Q: The target is the pyocin activator protein PrtN from Rhodobacterales: MDTNSIVILAEMYGRHCNYKLSTVSTYAVNDGKRLPHLKNGGGCTVKTAERMMAWFDANWPRDLAWPRDIPRPSKPRKDAA

The starting antibody Fv, numbered sequentially along each of its heavy (HC) and light (LC) chains, is: VH: QVQLQQSGSELVRPGASVKLSCKASGYTFTDQLMHWVKQRPGQGLEWIGTIAPEHGDTYYDEKFKNKATLTVDTSSSTAFMQLSSLTSEDSAVYFCTRLLFDDDTDTAYMYWGQGTLVTVSA VL: QAVVTQESALTTSPGETVTLTCRSSTGAIRDYDHLNWVQEKPDHFFTGLIGDTSNRVPGVPARFSGSLIGHKAALTITGAQTEDESVYFCALLYNKRLVFGGGTKLTVL

The two are predicted to dock like this:
């Protein structure tokens, strides 16, 4: 899991729902500073990355396609063990 | 130090409204959700609703949708809950609460206001 | 619609180990969930015990620990004391809602 994939998902979600990145951050991890920090080149723990991915997976809008290049937690890649 | 300071006790008559406040300090007000909770004597905790301070979005339990109105004033770092059309069922202690991060442990800890007693009496 | 379920009551004795559990209807509780344990003290005073399933709030006695057991969150009191007689709630932040369990009344006899 890399932080760039999380930022891509967050920006897609925010553009679709008309939310600032800080608002998406508050909803995804209950901390408005986290996603802006990642976008600016910061890091996060594996636990925090897993939390954000799980949140986007569970809350992804029905009318927005999930990026093909980013593995989705509820829909594992077919070639994964 | 992180604090959630709630307004003082209220003694009100049936049918009136009351507006409770919760002032946050020691942390950036807009970065986390603020929740409101009700407890009557001998009963568990009831979630009333949640407000996202930056965006202003509100989310209510269905039971409280026509009872409570949540607002914030970001310039004073204060959350408000108005309770309308009060009855004896609204006599309770009301809390504001939120989860705040400790960056050192990457852990959200739950902080509680001291509670505001509302007594509805004829 | 998320529902959090706890034992309604448990009885223990001083010096014994007791475990309270918390289950969510949303699925298995994970170590990245915002699942907190809260103690109700006298006069409607609520204080956090455990943050994010396993992290003890600073100042909370070491006999309190949080863990995951299967799909549930667990609060363990190792060497219960009479002052631990209280009501304990778990609280889950799920989809912008704060979901409380019904609370477990712990009796220490």
């Amino acid at each position: 899991m890399d932080t760039n994939s999380i930022v891509i998902l967050a920006e897609m979600y925010g553009r679709h729902c008309n939310y600032k990145l800080s608002t998406v951050s508050t909803y995804a991890v209950n901390d408005g500073k986290r996603l802006p920090h990642l976008k600016n080149g910061g890091g996060c723990t594996v636990k925090t990355a897993e939390r954000m991915m799980a949140w986007f997976d569970a809350n992804w809008p029905r009318d927005l396609a999930w990026p093909r290049d980013i593995p989705r937690p509820s829909k594992p890649r077919k070639d994964a063990a | 130090q992180v604090q959630l300071q709630q307004s003082g006790s209220e003694l009100v008559r049936p049918g009136a409204s009351v507006k409770l406040s919760c002032k946050a300090s020691g942390y950036t007000f807009t970065d986390q959700l603020m929740h409101w909770v009700k407890q009557r004597p001998g009963q568990g905790l009831e979630w009333i609703g949640t407000i996202a301070p930056e965006h202003g979005d509100t989310y209510y339990d269905e039971k409280f949708k026509n009872k409570a109105t949540l607002t914030v004033d970001t310039s004073s770092s204060t959350a408000f809950m108005q309770l309308s059309s009060l009855t004896s069922e609204d006599s309770a202690v009301y809390f504001c609460t939120r989860l705040l991060f400790d960056d050192d442990t990457d852990t959200a800890y739950m902080y509680w206001g001291q509670g505001t007693l509302v007594t509805v009496s004829a | 619609q998320a529902v959090v379920t706890q034992e309604s009551a448990l009885t223990t004795s001083p010096g014994e180990t007791v475990t309270l559990t918390c289950r969510s209807s949303t699925g298995a509780i994970r170590d990245y969930d915002h699942l907190n344990w809260v103690q109700e003290k006298p006069d409607h005073f609520f204080t956090g015990l455990i943050g994010d399933t396993s992290n003890r709030v600073p100042g909370v006695p070491a006999r309190f620990s949080g863990s995951l057991i299967g799909h549930k969150a667990a609060l363990t009191i190792t060497g219960a004391q009479t002052e631990d007689e209280s009501v304990y709630f778990c609280a889950l932040l799920y989809n912008k809602r704060l979901v409380f369990g019904g609370g477990t009344k712990l009796t220490v006899l």

A: Every structure and outcome here comes from comparing computed predictions, not from measurement.

Q: Is glutamate in place of HC Asp106 an upgrade?

A: Yes, a predicted upgrade, and this variant becomes the incumbent. Aspartate forms a salt bridge with target Arg34 and hydrogen bonds with Thr45, Lys47 and Thr48. Glutamate gives up the Arg34 and Lys47 links but keeps both threonines, adding contact with Cys44 and a bond to the Thr45 backbone. Its extra reach seems to suit this target loop.

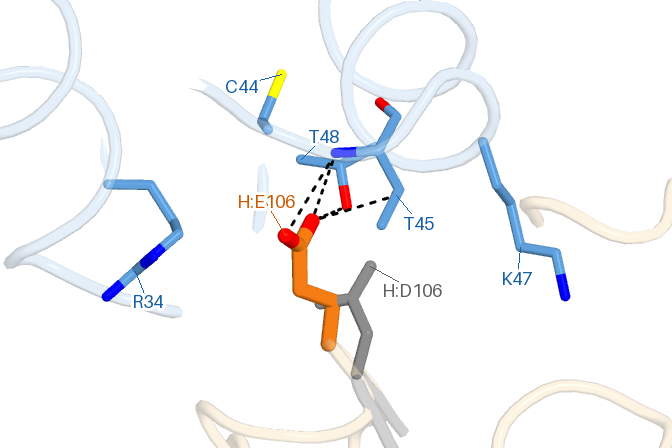
Glutamate (orange) in place of HC Asp106 (gray), with target Arg34, Cys44, Thr45 and Thr48 in blue. These views use one predicted model apiece and draw its polar contacts as dashes; a bond that most other predictions lack is treated as absent in the text.

Q: Tell me whether proline in place of HC Phe101 gains or loses affinity.

A: It loses a great deal of predicted affinity. Phenylalanine lies against target Asp31 and Arg34, whereas proline reaches only Asp31. The binder also moves, breaking the salt bridge from HC Asp31 to target Lys33, so the cost may extend beyond the missing ring.

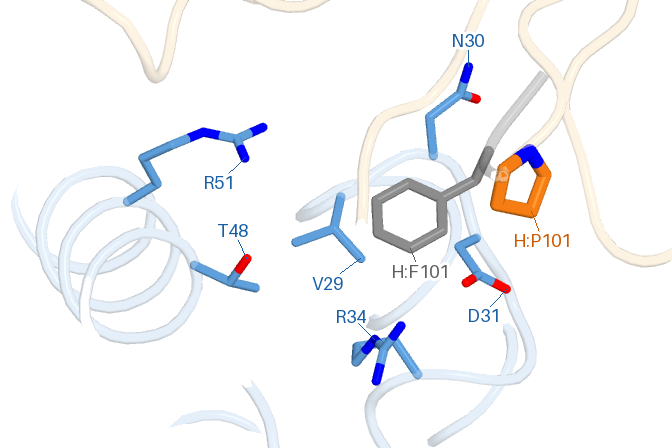
Proline in place of HC Phe101, near target Asp31 and Arg34.

Q: What happens to binding with lysine in place of LC Asp31?

A: Binding is predicted to deteriorate. Aspartate sits near the like-charged target Glu50, but also rests against Lys47. Lysine only grazes both, apparently removing the repulsion without securing a new partner.

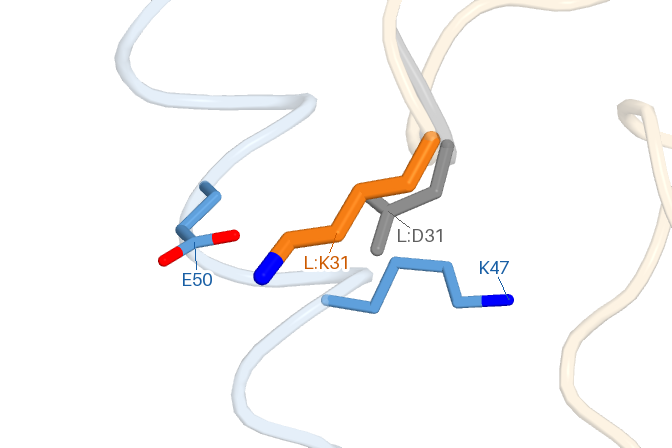
Lysine in place of LC Asp31, near target Lys47 and Glu50.

Q: Against the incumbent, is affinity lost or gained with histidines in place of HC Asp31 and Asp103, and leucine in place of HC Phe101?

A: Predicted affinity is lost. The histidines remove two negative charges near target Asp31, but forfeit the aspartates' salt bridges to Lys33 and Arg34. Leucine trades contact with target Arg34 for Asn30. The bridges may outweigh the repulsion, though no mutation is isolated.

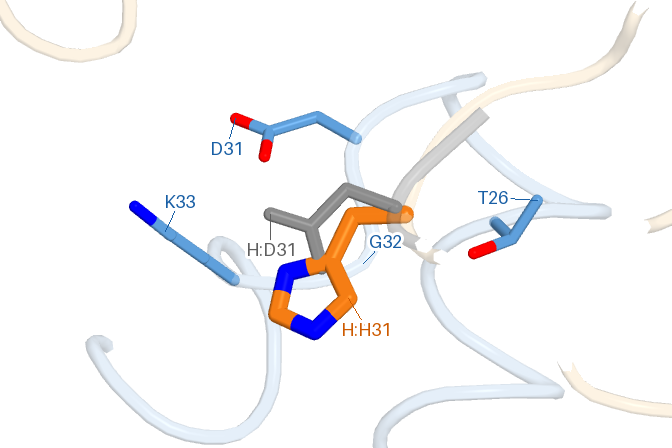
Histidine in place of HC Asp31, near target Thr26, Asp31, Gly32 and Lys33.

Q: Is binding lost with proline in place of HC Phe101, arginine in place of LC Asp31 and methionine in place of LC His34?

A: No, it's predicted to be gained, and all three join HC Glu106 in the incumbent. Arginine turns repulsion from target Glu50 into a salt bridge. Methionine drops histidine's hydrogen bond to target Val29 but nestles against Val29, Asn30 and Arg51 as the binder repositions. Proline, touching only target Asp31, is harmful alone, so the LC pair seems to compensate for it or accommodate it.

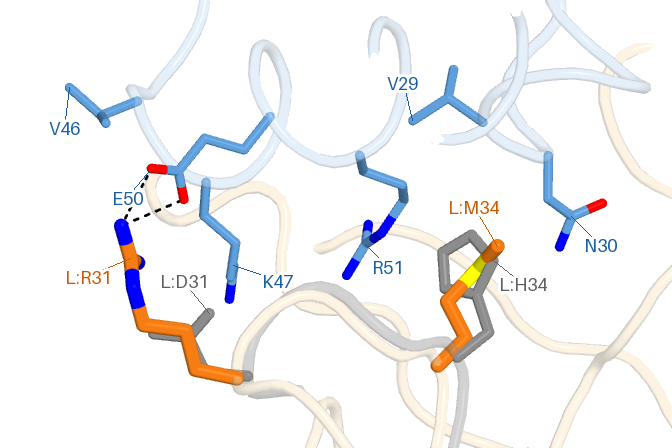
Methionine in place of LC His34 and arginine in place of LC Asp31, near target Val29, Asn30, Glu50 and Arg51.

Q: Is it an upgrade to put leucine in place of HC Asp57, valine in place of HC Thr105 and tyrosine in place of LC Arg31?

A: No, a large predicted downgrade. Leucine still touches target Tyr27, but that ring loses its hydrogen bonds from HC Asp57 and Tyr59. The salt bridge to target Glu50 becomes a hydrogen bond, and valine loses a faint contact with Thr45. Weaker polar pairing is a plausible cause.

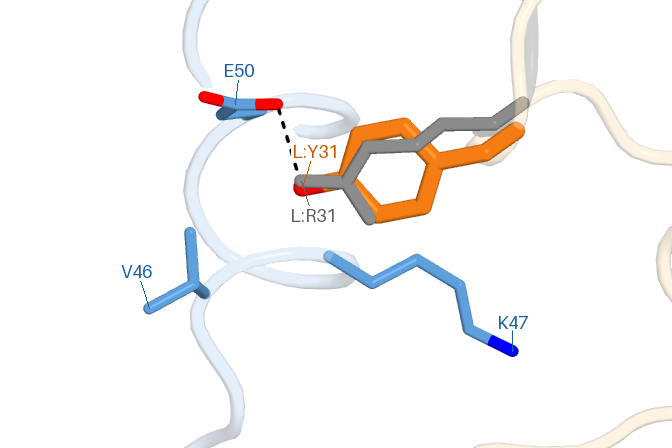
Tyrosine in place of LC Arg31, near target Lys47 and Glu50.

Q: Tell me whether affinity rises or falls with phenylalanine in place of HC Pro101, aspartate in place of LC Arg31 and arginine in place of LC Lys96.

A: Computed affinity falls. Phenylalanine and the new arginine keep their predecessors' contacts with target Asp31 and Tyr27, respectively. However, aspartate again faces target Glu50 with a like charge, and HC Glu106 loses the salt bridge it makes to target Arg34 in the incumbent.

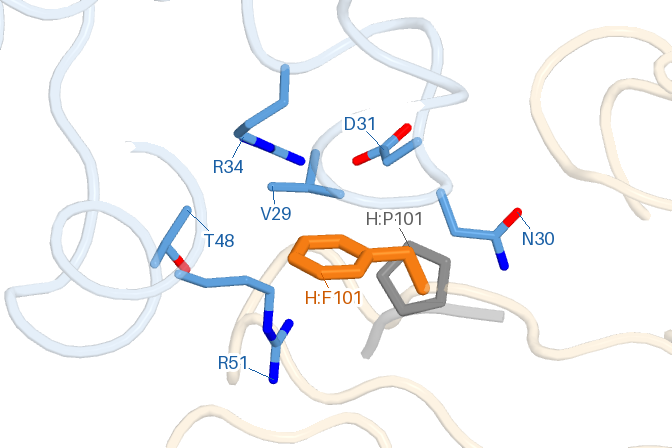
Phenylalanine in place of HC Pro101, near target Asn30, Asp31 and Arg34.

Q: What happens with glycine in place of HC Pro101, phenylalanine in place of LC Arg30 and arginine in place of LC Asn95?

A: Modelled binding deteriorates sharply. The new arginine gains hydrogen bonds to target Ala58 and Asn59, while LC position 30 remains without a steady partner. Glycine loses contact with target Asp31 and may loosen its loop, though its share of the loss is unknown.

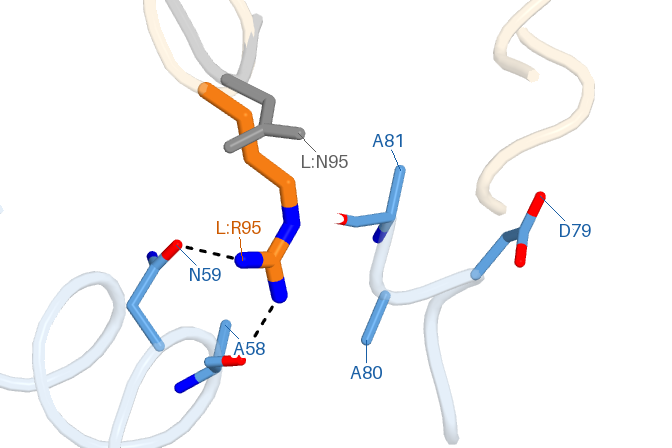
Arginine in place of LC Asn95, near target Ala58 and Asn59.

Q: Is affinity lost or gained with tyrosine in place of HC Thr30, isoleucine in place of HC Glu54 and arginine in place of LC Leu93?

A: Much predicted affinity is lost. The binder cannot be placed reliably, so its new contacts are unknown. Isoleucine cannot reproduce glutamate's polar bonds to target Lys20, Ser22 and Thr23, and arginine may fit poorly where leucine meets target Asn30.

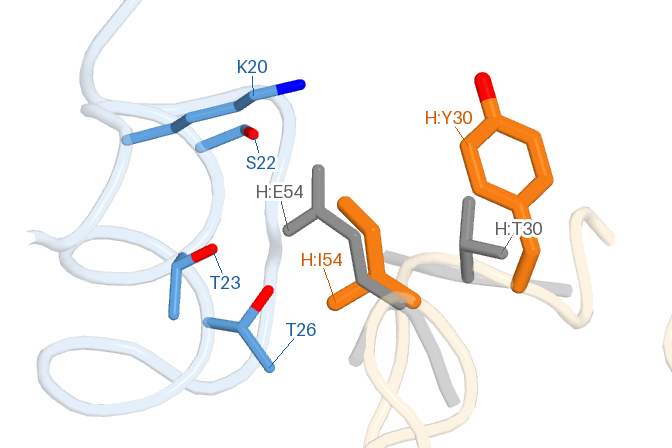
Isoleucine in place of HC Glu54 and tyrosine in place of HC Thr30, with target Lys20, Ser22, Thr23 and Thr26.

Q: Is binding lost with lysine in place of HC Glu54, glycine in place of HC His55 and glutamate in place of HC Thr105?

A: Yes, predicted binding declines steeply. Lysine keeps the bond to target Ser22 but loses Lys20 and Thr23, and glycine also abandons Thr23. The new glutamate merely brushes target Lys47, probably too little to compensate.

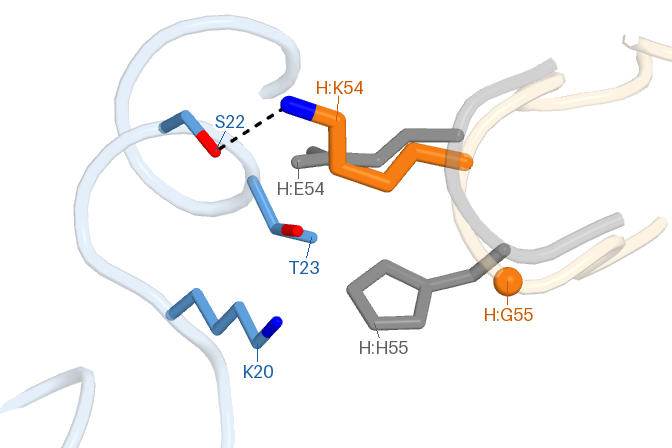
Lysine in place of HC Glu54 and glycine in place of HC His55, near target Lys20, Ser22 and Thr23.

Q: Is leucine in place of LC Lys96 an upgrade?

A: No, more of a predicted sidegrade, so the incumbent stays. Both side chains lean on target Tyr27, suggesting that this contact depends more on a hydrocarbon surface than on charge.

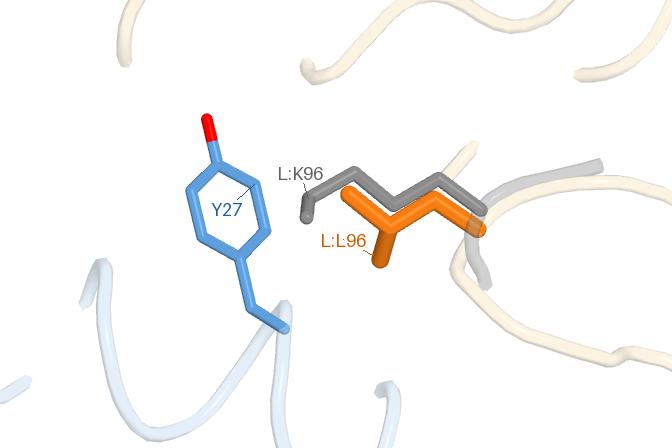
Leucine in place of LC Lys96, beside target Tyr27.

Q: Tell me whether alanine in place of LC Val57 gains or loses affinity.

A: It loses modelled affinity. Neither residue steadily touches the target, so local contacts don't explain this. Elsewhere, the salt bridge from HC Glu54 to target Lys20 disappears, possibly an indirect effect.

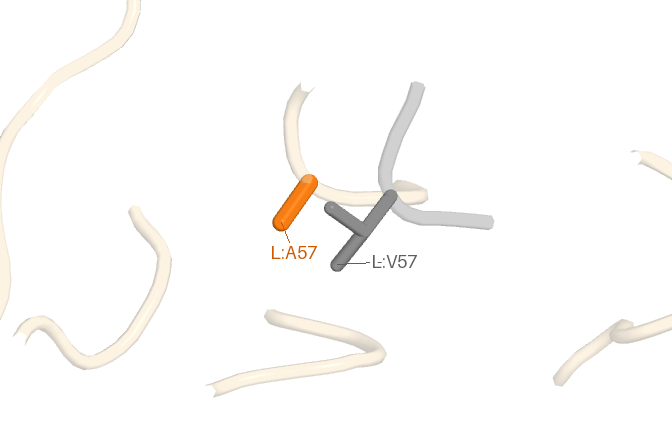
Alanine in place of LC Val57, with no target residue close enough to show.

Q: What happens with glutamate in place of HC Thr105, and threonines in place of HC Glu106 and LC Leu93?

A: Binding is expected to deteriorate greatly. The relocated glutamate takes over the salt bridge to target Arg34, but neither threonine holds the target. Contacts with its Cys44, Thr45 and Thr48 go, as does leucine's with Asn30, suggesting that keeping the charge nearby is not enough.

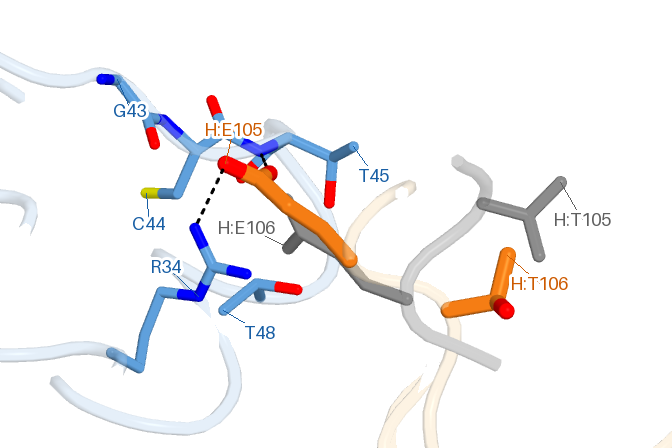
Threonine in place of HC Glu106 and glutamate in place of HC Thr105, near target Arg34, Cys44, Thr45 and Thr48.

Q: Relative to the incumbent, does leucine in place of HC Ala52 lose or gain affinity?

A: It loses predicted affinity. Leucine keeps alanine's contact with target Tyr27 and adds Thr26, so contacts alone don't explain the loss. The larger side chain may crowd this helix.

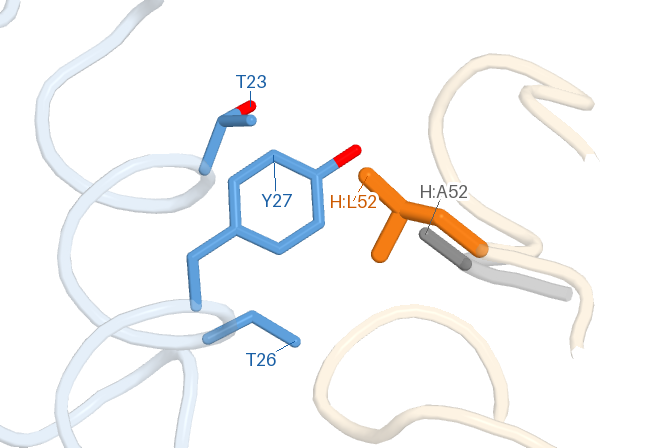
Leucine in place of HC Ala52, near target Thr23, Thr26 and Tyr27.

Q: Is binding lost with serine in place of HC Thr107, tyrosine in place of LC Arg30 and glutamate in place of LC Tyr32?

A: Yes, computed binding declines. Both new LC residues reach target Lys75, but glutamate loses the ring's contact with Ala54 and brings negative charge beside Glu50. Target Lys47 also loses threonine's light touch and its salt bridge with LC Asp52. Any of these losses could contribute.

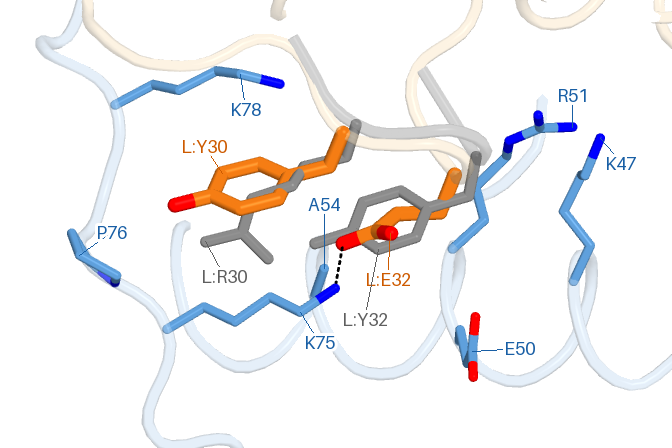
Glutamate in place of LC Tyr32 and tyrosine in place of LC Arg30, near target Glu50, Arg51, Ala54 and Lys75.

Q: Are tyrosines in place of HC Asp31 and Gln32, with lysine in place of LC Asp33, an upgrade?

A: No, a severe predicted downgrade. The tyrosines pick up target Ser22 and Asp31, and lysine reaches Asp79 and Ala80 in the target's tail. But the salt bridge to target Lys33 and glutamine's contact with Asn30 vanish as the binder moves, which may outweigh those additions.

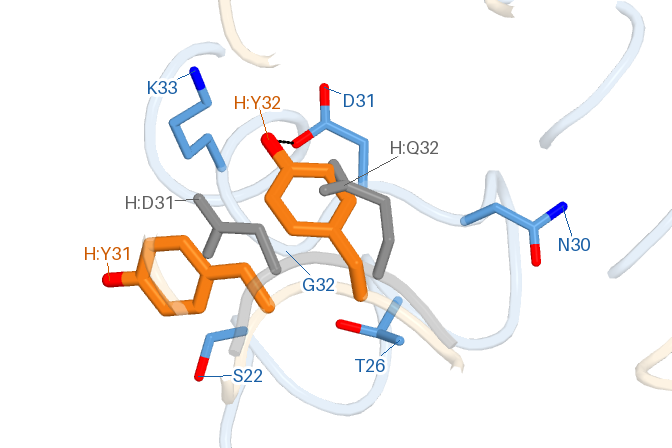
Tyrosines in place of HC Asp31 and Gln32, near target Ser22, Asn30, Asp31 and Lys33.

Q: Tell me whether affinity rises or falls with alanine in place of HC Pro101, asparagine in place of LC Asp52 and aspartate in place of LC Asn55.

A: Predicted affinity falls a long way. Alanine still meets target Asp31, but the binder sits differently. Asparagine offers hydrogen bonds where LC Asp52 has salt bridges to target Lys47 and Arg51, and the new aspartate pairs only with Lys47. The charge's exact position probably matters.

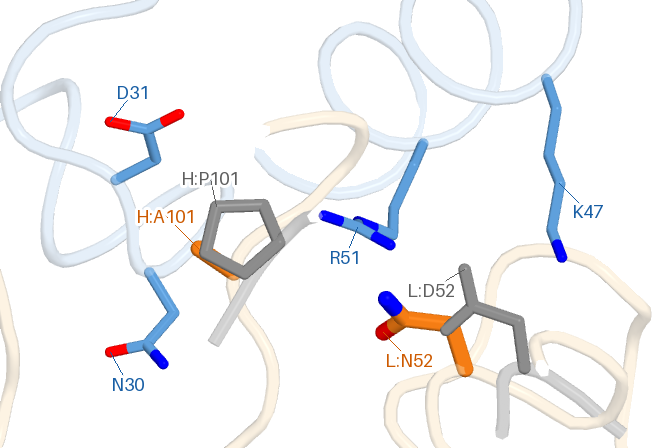
Asparagine in place of LC Asp52 and alanine in place of HC Pro101, near target Asp31, Lys47 and Arg51.

Q: What happens with methionine in place of HC Leu99?

A: Modelled binding deteriorates badly. The residue's backbone still bonds to target Asn30, but the binder shifts, and HC Glu106 loses target Arg34 and Cys44, with HC Asp104 taking over the salt bridge. Branched leucine may help hold this loop in position.

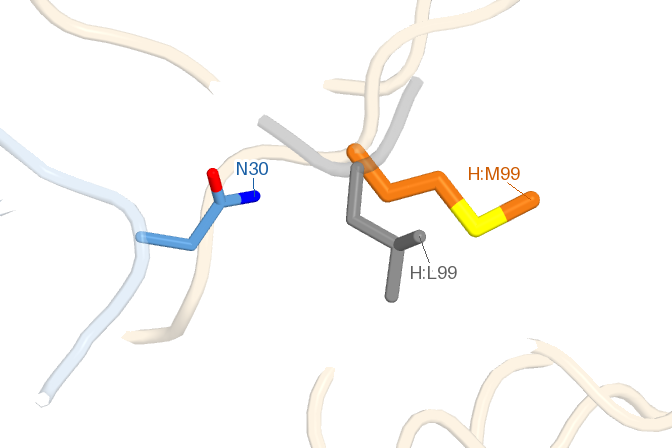
Methionine in place of HC Leu99, beside target Asn30.

Q: Which design is best overall?

A: The variant carrying HC Pro101, HC Glu106, LC Arg31 and LC Met34 has a confidently modelled interface and is predicted to bind far better than the start: VH: QVQLQQSGSELVRPGASVKLSCKASGYTFTDQLMHWVKQRPGQGLEWIGTIAPEHGDTYYDEKFKNKATLTVDTSSSTAFMQLSSLTSEDSAVYFCTRLLPDDDTETAYMYWGQGTLVTVSA VL: QAVVTQESALTTSPGETVTLTCRSSTGAIRRYDMLNWVQEKPDHFFTGLIGDTSNRVPGVPARFSGSLIGHKAALTITGAQTEDESVYFCALLYNKRLVFGGGTKLTVL

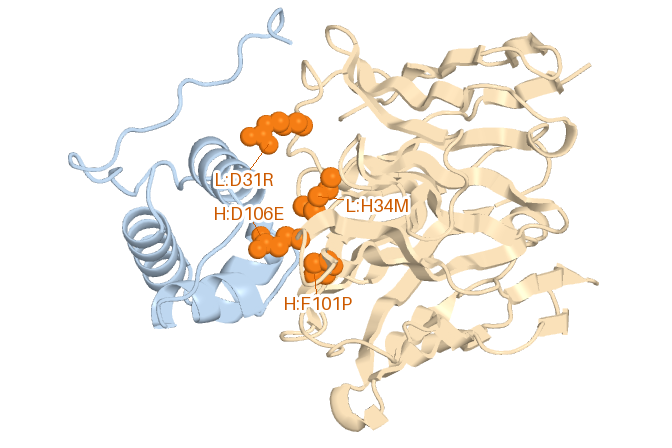
The whole final complex, with the target pale blue, the binder pale orange and the changed side chains as orange spheres.

Q: What does this target want from a binder?

A: The predictions favor precisely placed charges. These are HC Glu106 reaching target Arg34, Thr45 and Thr48, HC Glu54 at target Lys20, HC Asp31 at target Lys33, and LC Asp52 at target Lys47 and Arg51. LC Arg31, opposite target Glu50, is favored in combination with LC Met34 and HC Pro101.

Around target Tyr27, they favor hydrogen bonding from HC Asp57 and Tyr59 and a small residue at HC position 52, while LC position 96 accepts lysine or leucine. They also favor keeping HC Leu99 and LC Leu93 by target Asn30, and aromatic LC Tyr32 against target Arg51 and Ala54. Many of these preferences are inferred from grouped mutations.

They argue against moving acids to nearby positions, trading salt bridges for extra surface contact, and assuming that a mutation behaves the same alone as in combination.